# A helical minibinder against a Fis family regulator

The starting design is a 92-residue minibinder that lays its first helix across a Fis family transcriptional regulator from Burkholderia ubonensis. All structures and outcomes here are computed predictions, not measurements.

Target: MRKNPFGGRRPLTKTQLLPLPTDYVRRLSLKHHLALAVLRDGRGDVDSLSTLLNVVALAYQLDAAETGPADSARFRCAKQALEACVARAERGEPFTLTVAERAAIAPVLVHHDAQLARVPSHRYLEALERVAVRNVF

Starting binder: EEEEEEEFSSSSFFRLILRQFGLIRELAEHGKRKAVIKVLRRLIHAAKRTKGPKKKFISLLIKIMKIYFRLFDDDDDDREDLERLLEELEDD

The two are predicted to dock like this:
């Protein structure tokens, strides 16, 4: 009787172990920083606000997987700023961030740029799925 | 802790849509079809459980669903199931 030649998890492919493609990282970073800029200028929309909510959640998950729960205060402050904007948008107010709210969010975007530059593709995808499917933040 | 599924307020539903909108886009770009389907079902389920005004938020959900229905073949059972569930929402 032949035993299963794969004793457990399948090995990751070479591409999955590599960092994210440089052009993809640039596109993501541009998208994130543009979302902050349009919300600063009062030209934001659902897509802009969604982008920032997801970046903060994803940055938290990538940090948690790498180093544990350090810097949780930074992510909480950014989340609170975004939720204040969501509350205003829910009331029909413009999609806008105050100066203080932008100041709370911007460092997370910069931190996430560094994460994107070094994270293996498979870890990025796992974190993305965790945020989306498990609703962890 | 027990987390029971609670009825959704309009605020909670709006916030769920906001969180899921861009994530669905990225998951779809990476070919994560099962994850996209799971998120779409979660959004529809949350919409059904939402009390209070929700028509504008359902309009957002419909836009999201239309963008990603192209991931399915015309005769895909998952697509048909999602479309049926969405039509039930519109009748409310």

Early in helix 1, the binder's F14 and L18 cover a patch formed by target V46, L53, V86 and E90. Further along, its Q20, L23, E26 and L27 meet the target's C-terminal helix, with helices 2 and 3 adding flanking contacts. Each mutant is compared with the template, the best design so far.

## Along the target's C-terminal helix

R15I/F21H/L23Q/L27W is predicted to weaken binding severely. The mutant cannot be placed reliably, so its contacts are unknown. Putting a polar group against target V131 and A132, or a bulky ring against target L128, could be responsible.

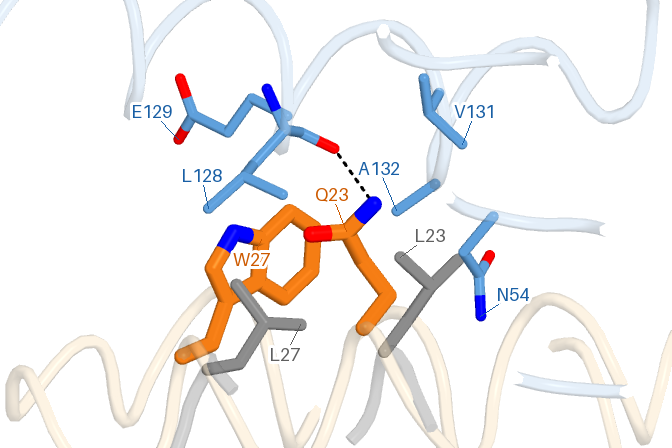
L23Q/L27W near target N54, L128 and A132, with old side chains gray, new ones orange and target residues blue. Throughout, dashed lines are the polar contacts of just the one model drawn; a bond that most other predictions lack is treated as absent in the text.

E26M is predicted to be tolerated, without displacing the template. Methionine gives up a hydrogen bond to target Y124 but rests against both Y124 and L128, suggesting that packing suffices here.

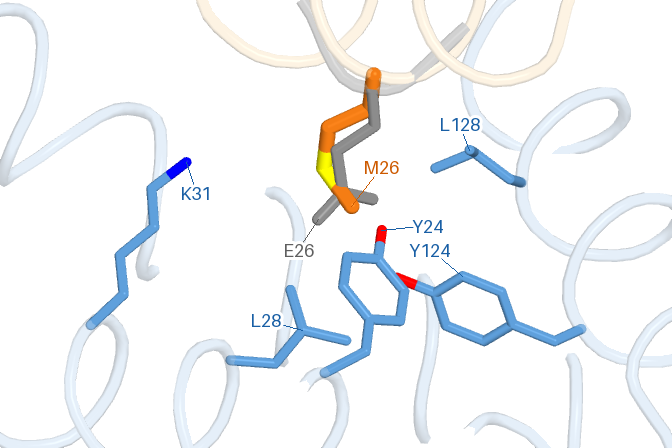
E26M beside target Y124 and L128.

For K32H/V39I, the prediction is weaker binding. In the binder's loop, histidine replaces a salt bridge and packing against target E129 with a hydrogen bond, while I39 in helix 2 still touches target A132. Either edit could carry the cost.

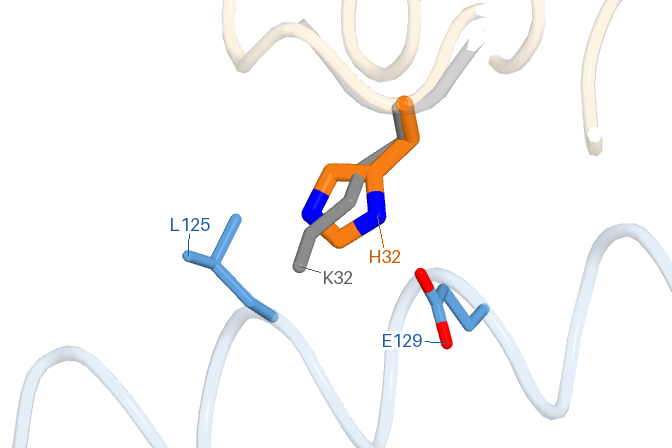
K32H beside target L125 and E129.

Q20K/F21L is predicted to strengthen binding and becomes the template. Glutamine hydrogen-bonds only to the backbone of target A132, whereas lysine reaches the backbones of V131, A132 and R134 and also bonds to N135. An ammonium group suits the exposed carbonyls where a helix ends. Binder L21 loses the phenylalanine's contact with target D47, though its effect cannot be separated out.

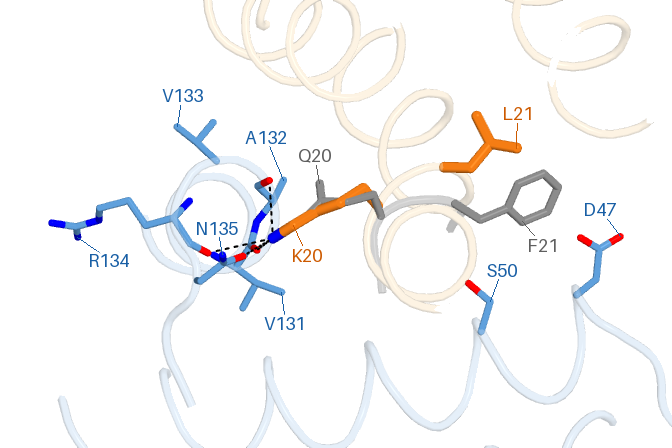
Q20K/F21L with target D47 and V131 through N135.

L23A is predicted to be advantageous and is carried forward. Leucine lies against target N54, V131 and A132; alanine keeps the A132 contact and makes a backbone hydrogen bond to N54. A smaller side chain probably lets helix 1 settle better, and binder R25 gains a salt bridge to target D47.

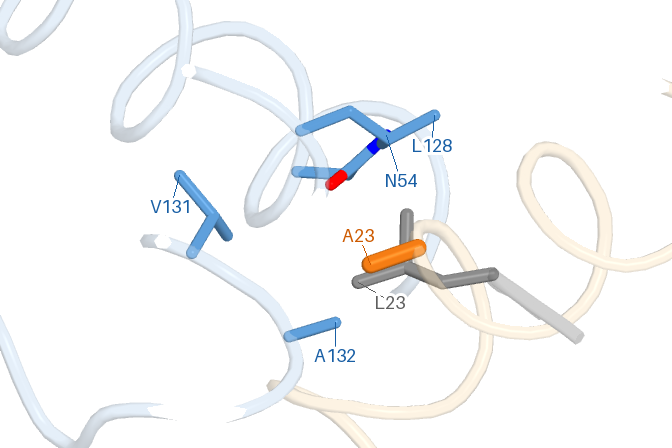
L23A among target N54, V131 and A132.

## The hydrophobic patch and flanking helices

L18Y/E29Y/R42I/F57K is predicted to be damaging. Tyrosine at 18 keeps target V46 and V86 but loses L49, I42 drops a hydrogen bond to the backbone of target V133, and K57 leaves target E90. New packing of binder Y29 against target Y24 and R27 apparently cannot compensate.

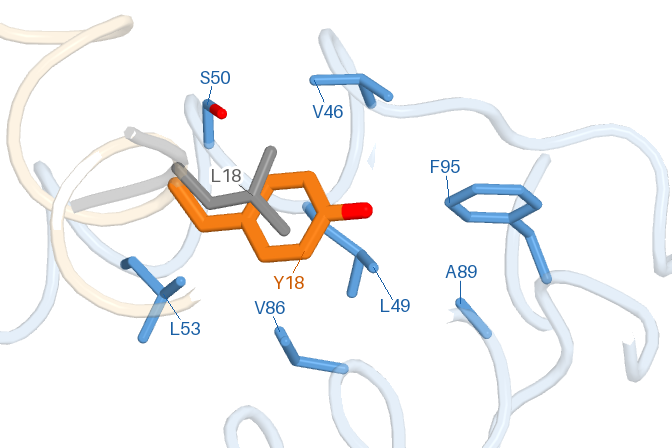
L18Y among target V46, L49, L53 and V86.

Predicted binding hardly changes with A35I/I37Y/A46I/L60A, so the template stays. Binder I35 picks up target E129 and A60 still reaches target V46, while binder positions 37 and 46 make no lasting contact before or after. These flanks seem permissive.

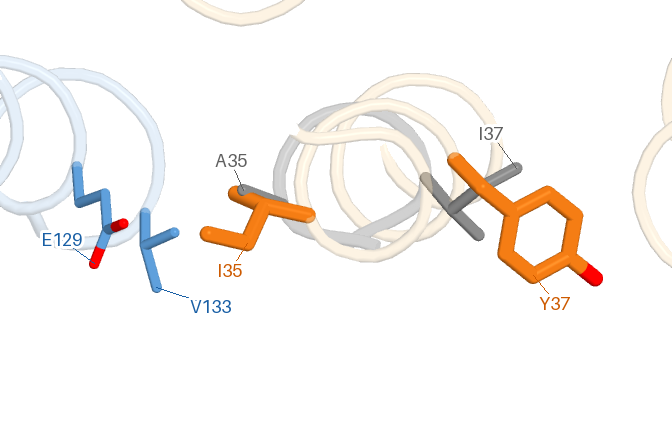
A35I/I37Y with target E129 and V133.

## The middle of helix 1 and its neighbours

K20A is predicted to weaken binding. Alanine merely grazes target N135, and the hydrogen bonds to the target backbone at V131, A132 and R134 vanish. This single edit isolates the lysine's value, which probably lies in capping that helix end.

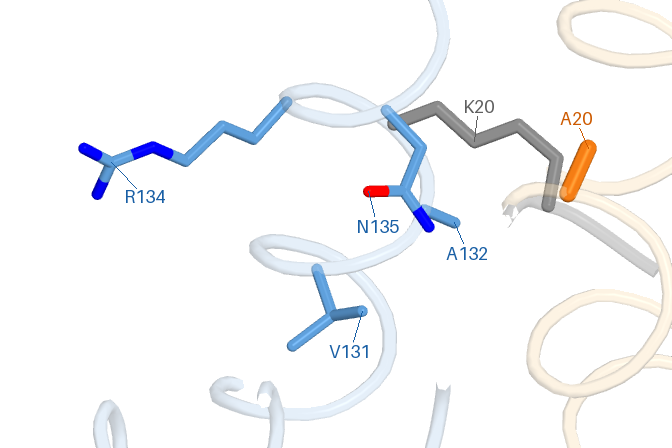
K20A beside target V131, A132, R134 and N135.

L16R/R19Q/G22D/F57S is predicted to strengthen binding, giving a new template. Where glycine scarcely meets the target, aspartate fits against its S50, T51 and N54 and forms a salt bridge with its K31. Binder Q19 trades a salt bridge to target E83 for a hydrogen bond to the L53 backbone, and removes a positive charge near target K79. Position 16 stays marginal, and S57 gives up target E90. The fuller central contact may explain the gain, but no edit is isolated.

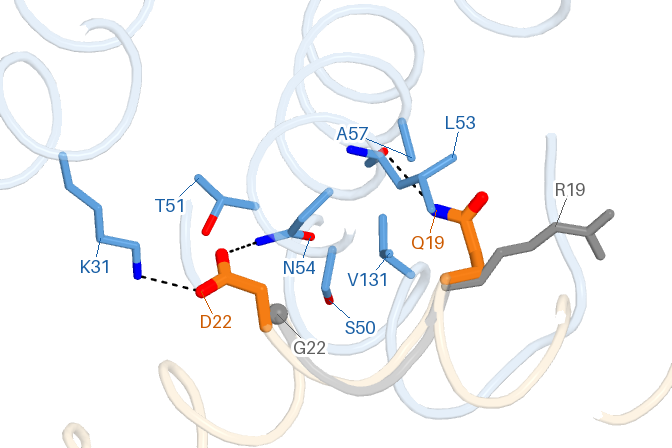
R19Q/G22D with target K31, S50, L53 and N54.

L21M/D22A is predicted to be tolerated but is not kept. Alanine retains target S50 and N54 without the K31 salt bridge, while methionine adds contact with target D47. Either that bridge matters little or other contacts offset its loss.

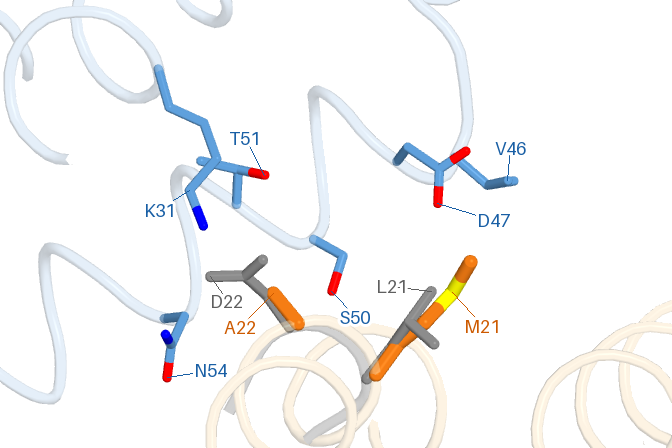
L21M/D22A with target K31, D47, S50 and N54.

R15D/L27F is predicted to be highly damaging. In the template, R15 rests on target V86 and L27 on target L128 and E129; the mutant has no dependable pose. Aspartate might be repelled by target E83 and E90, or the ring might not fit at 27.

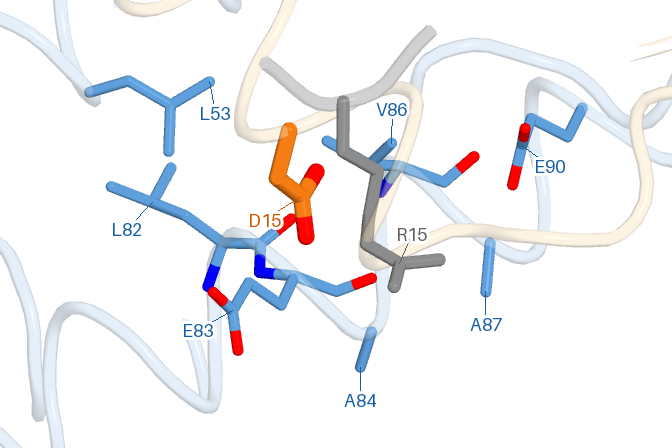
R15D overlaid on the template's pose, near target E83, V86 and E90.

Weaker binding is predicted for D22Q/A23D/R25K/R42V. Glutamine reduces the salt bridge with target K31 to a hydrogen bond, K25 still pairs with target D47, and V42 loses the backbone of target V133. Binder D23 bonds to target N54 but brings charge against A132, plausibly a poor exchange for alanine.

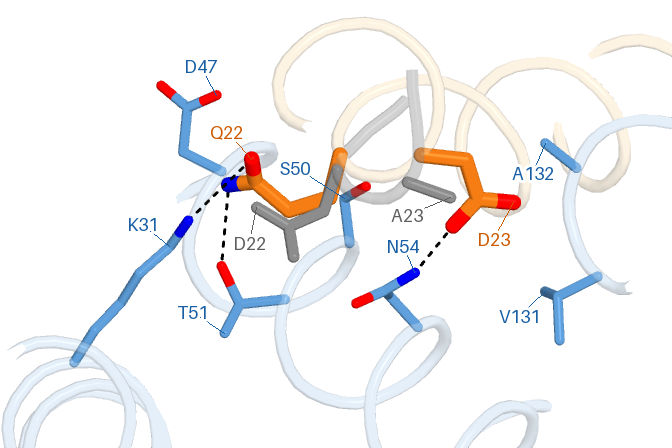
D22Q/A23D with target K31, N54 and A132.

## Across the binding face

L18K/K20F/L21K/R25K is predicted to weaken binding sharply. The pose shifts, and K18 pairs with target D47, abandoning L49, L53 and V86. Binder F20 touches target V131 and A132 but cannot donate lysine's hydrogen bonds, and positions 21 and 25 disengage. Both the hydrophobic patch and the helix cap are disrupted.

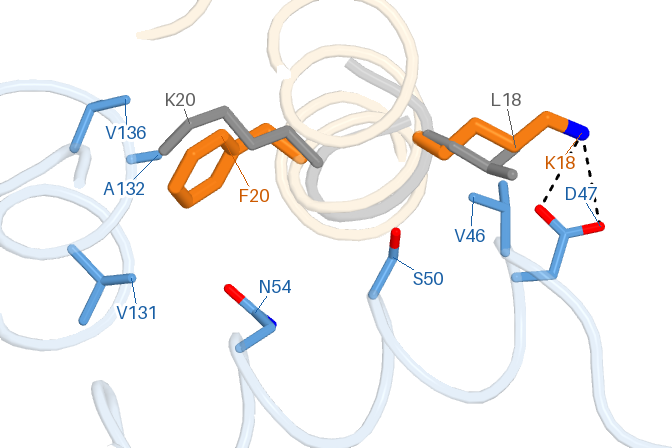
L18K/K20F, with the binders superposed, near target V46, D47, V131 and A132.

Q19R/K32R/D81E/E87R is predicted to be neutral, and the template stands. Binder R19 swaps the hydrogen bond to target L53 for a salt bridge to E83, and R32 pairs with target E129. The two helix 4 edits lie off the interface. Extra salt bridges seem to buy little here, perhaps because water competes for them.

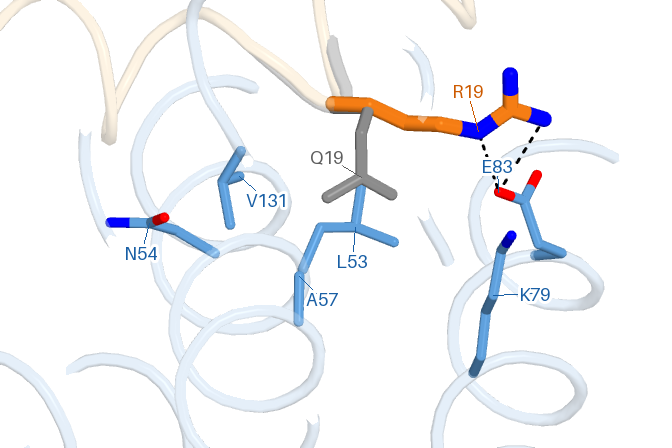
Q19R near target L53, K79 and E83.

With F14H/L18F/K20R/V39H, predicted binding falls steeply. Binder H14 loses target V86, and R20 touches target A132 and R134 without lysine's backbone hydrogen bonds, so positive charge alone may not suffice. Binder H39 adds target A132. Phenylalanine at 18 keeps all of leucine's partners, though helix 3 loses contacts with target V46 and D47, possibly through crowding.

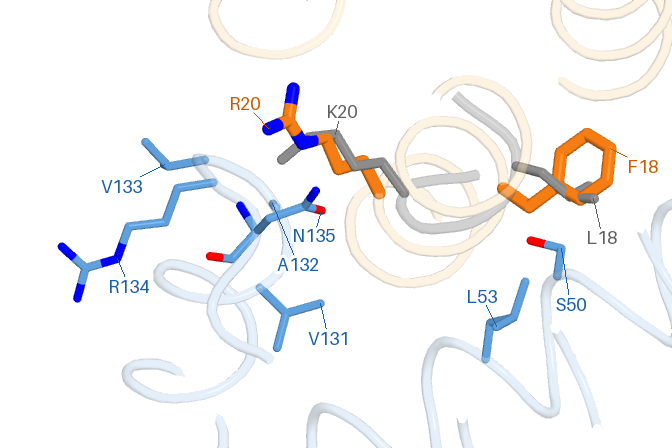
L18F/K20R with target S50, L53, A132 and R134.

E7V/E26L is predicted to be tolerated, leaving the template unchanged. Position 7 has no stable target partner either way. Leucine at 26 forfeits polar bonds to target Y24 and K31 but stays against L128, much as methionine does.

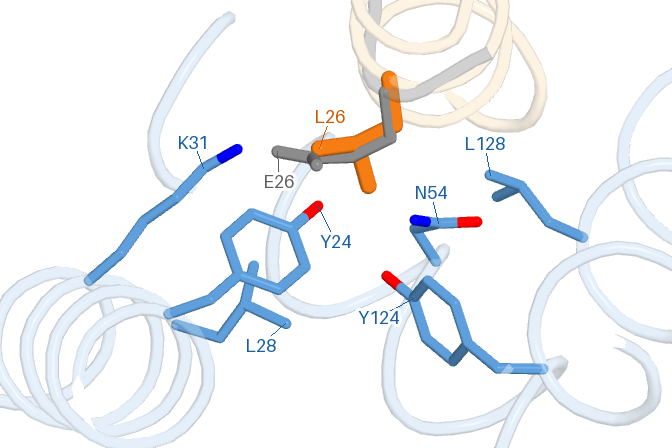
E26L among target Y24, K31 and L128.

L18R/E26K is predicted to be severely damaging. Arginine keeps target V46 but leaves most of the hydrophobic patch to pair with E90; the pose shifts, and binder F14 loses its packing. Lysine at 26 retains target L128 and finds target L28 and H32, but loses the K31 salt bridge. The resemblance to the L18K mutant points toward position 18, although the charge reversal could contribute.

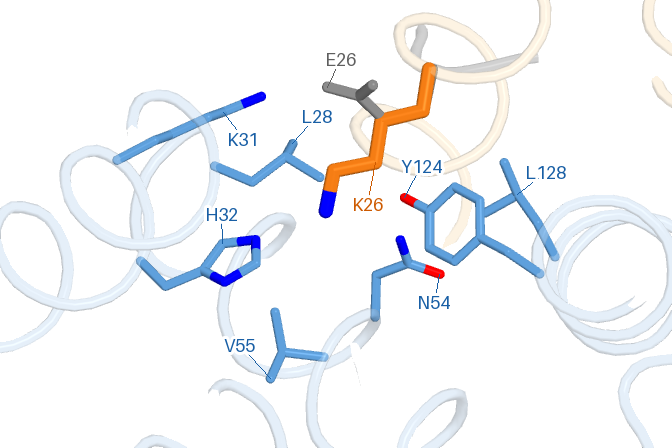
E26K among target L28, K31, H32 and L128.

## The interface as a whole

The best design carries Q20K/F21L, L23A and L16R/R19Q/G22D/F57S, and is predicted to bind far better than the starting design, with a confidently modelled interface.

Final binder: EEEEEEEFSSSSFFRRILQKLDAIRELAEHGKRKAVIKVLRRLIHAAKRTKGPKKKSISLLIKIMKIYFRLFDDDDDDREDLERLLEELEDD

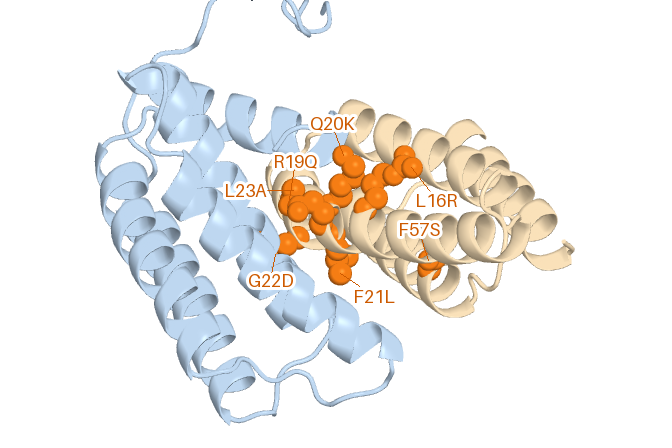
The final complex, with the target pale blue, the binder pale orange and side chains that differ from the start as orange spheres.

The predictions favor a binder whose first helix holds two sites. At one, F14 and L18 supply nonpolar side chains to the patch around target V46, L49, L53 and V86. At the other, K20 donates hydrogen bonds to the end of the target's C-terminal helix. Nearby, alanine is preferred to leucine at binder position 23, and aspartate or alanine at 22 fits against target S50 and N54. Binder L27 covers target L128 alongside position 26, which accepts glutamate, methionine or leucine.

The clearest evidence, from single edits, supports lysine at 20 and alanine at 23. Combined edits argue, less directly, against charged or aromatic residues at 18, aromatic rings at 27, polar side chains at 23, and replacing F14, R15 or R42. Throughout, the predictions favor preserving close packing and hydrogen bonds to the target's helix end over adding salt bridges.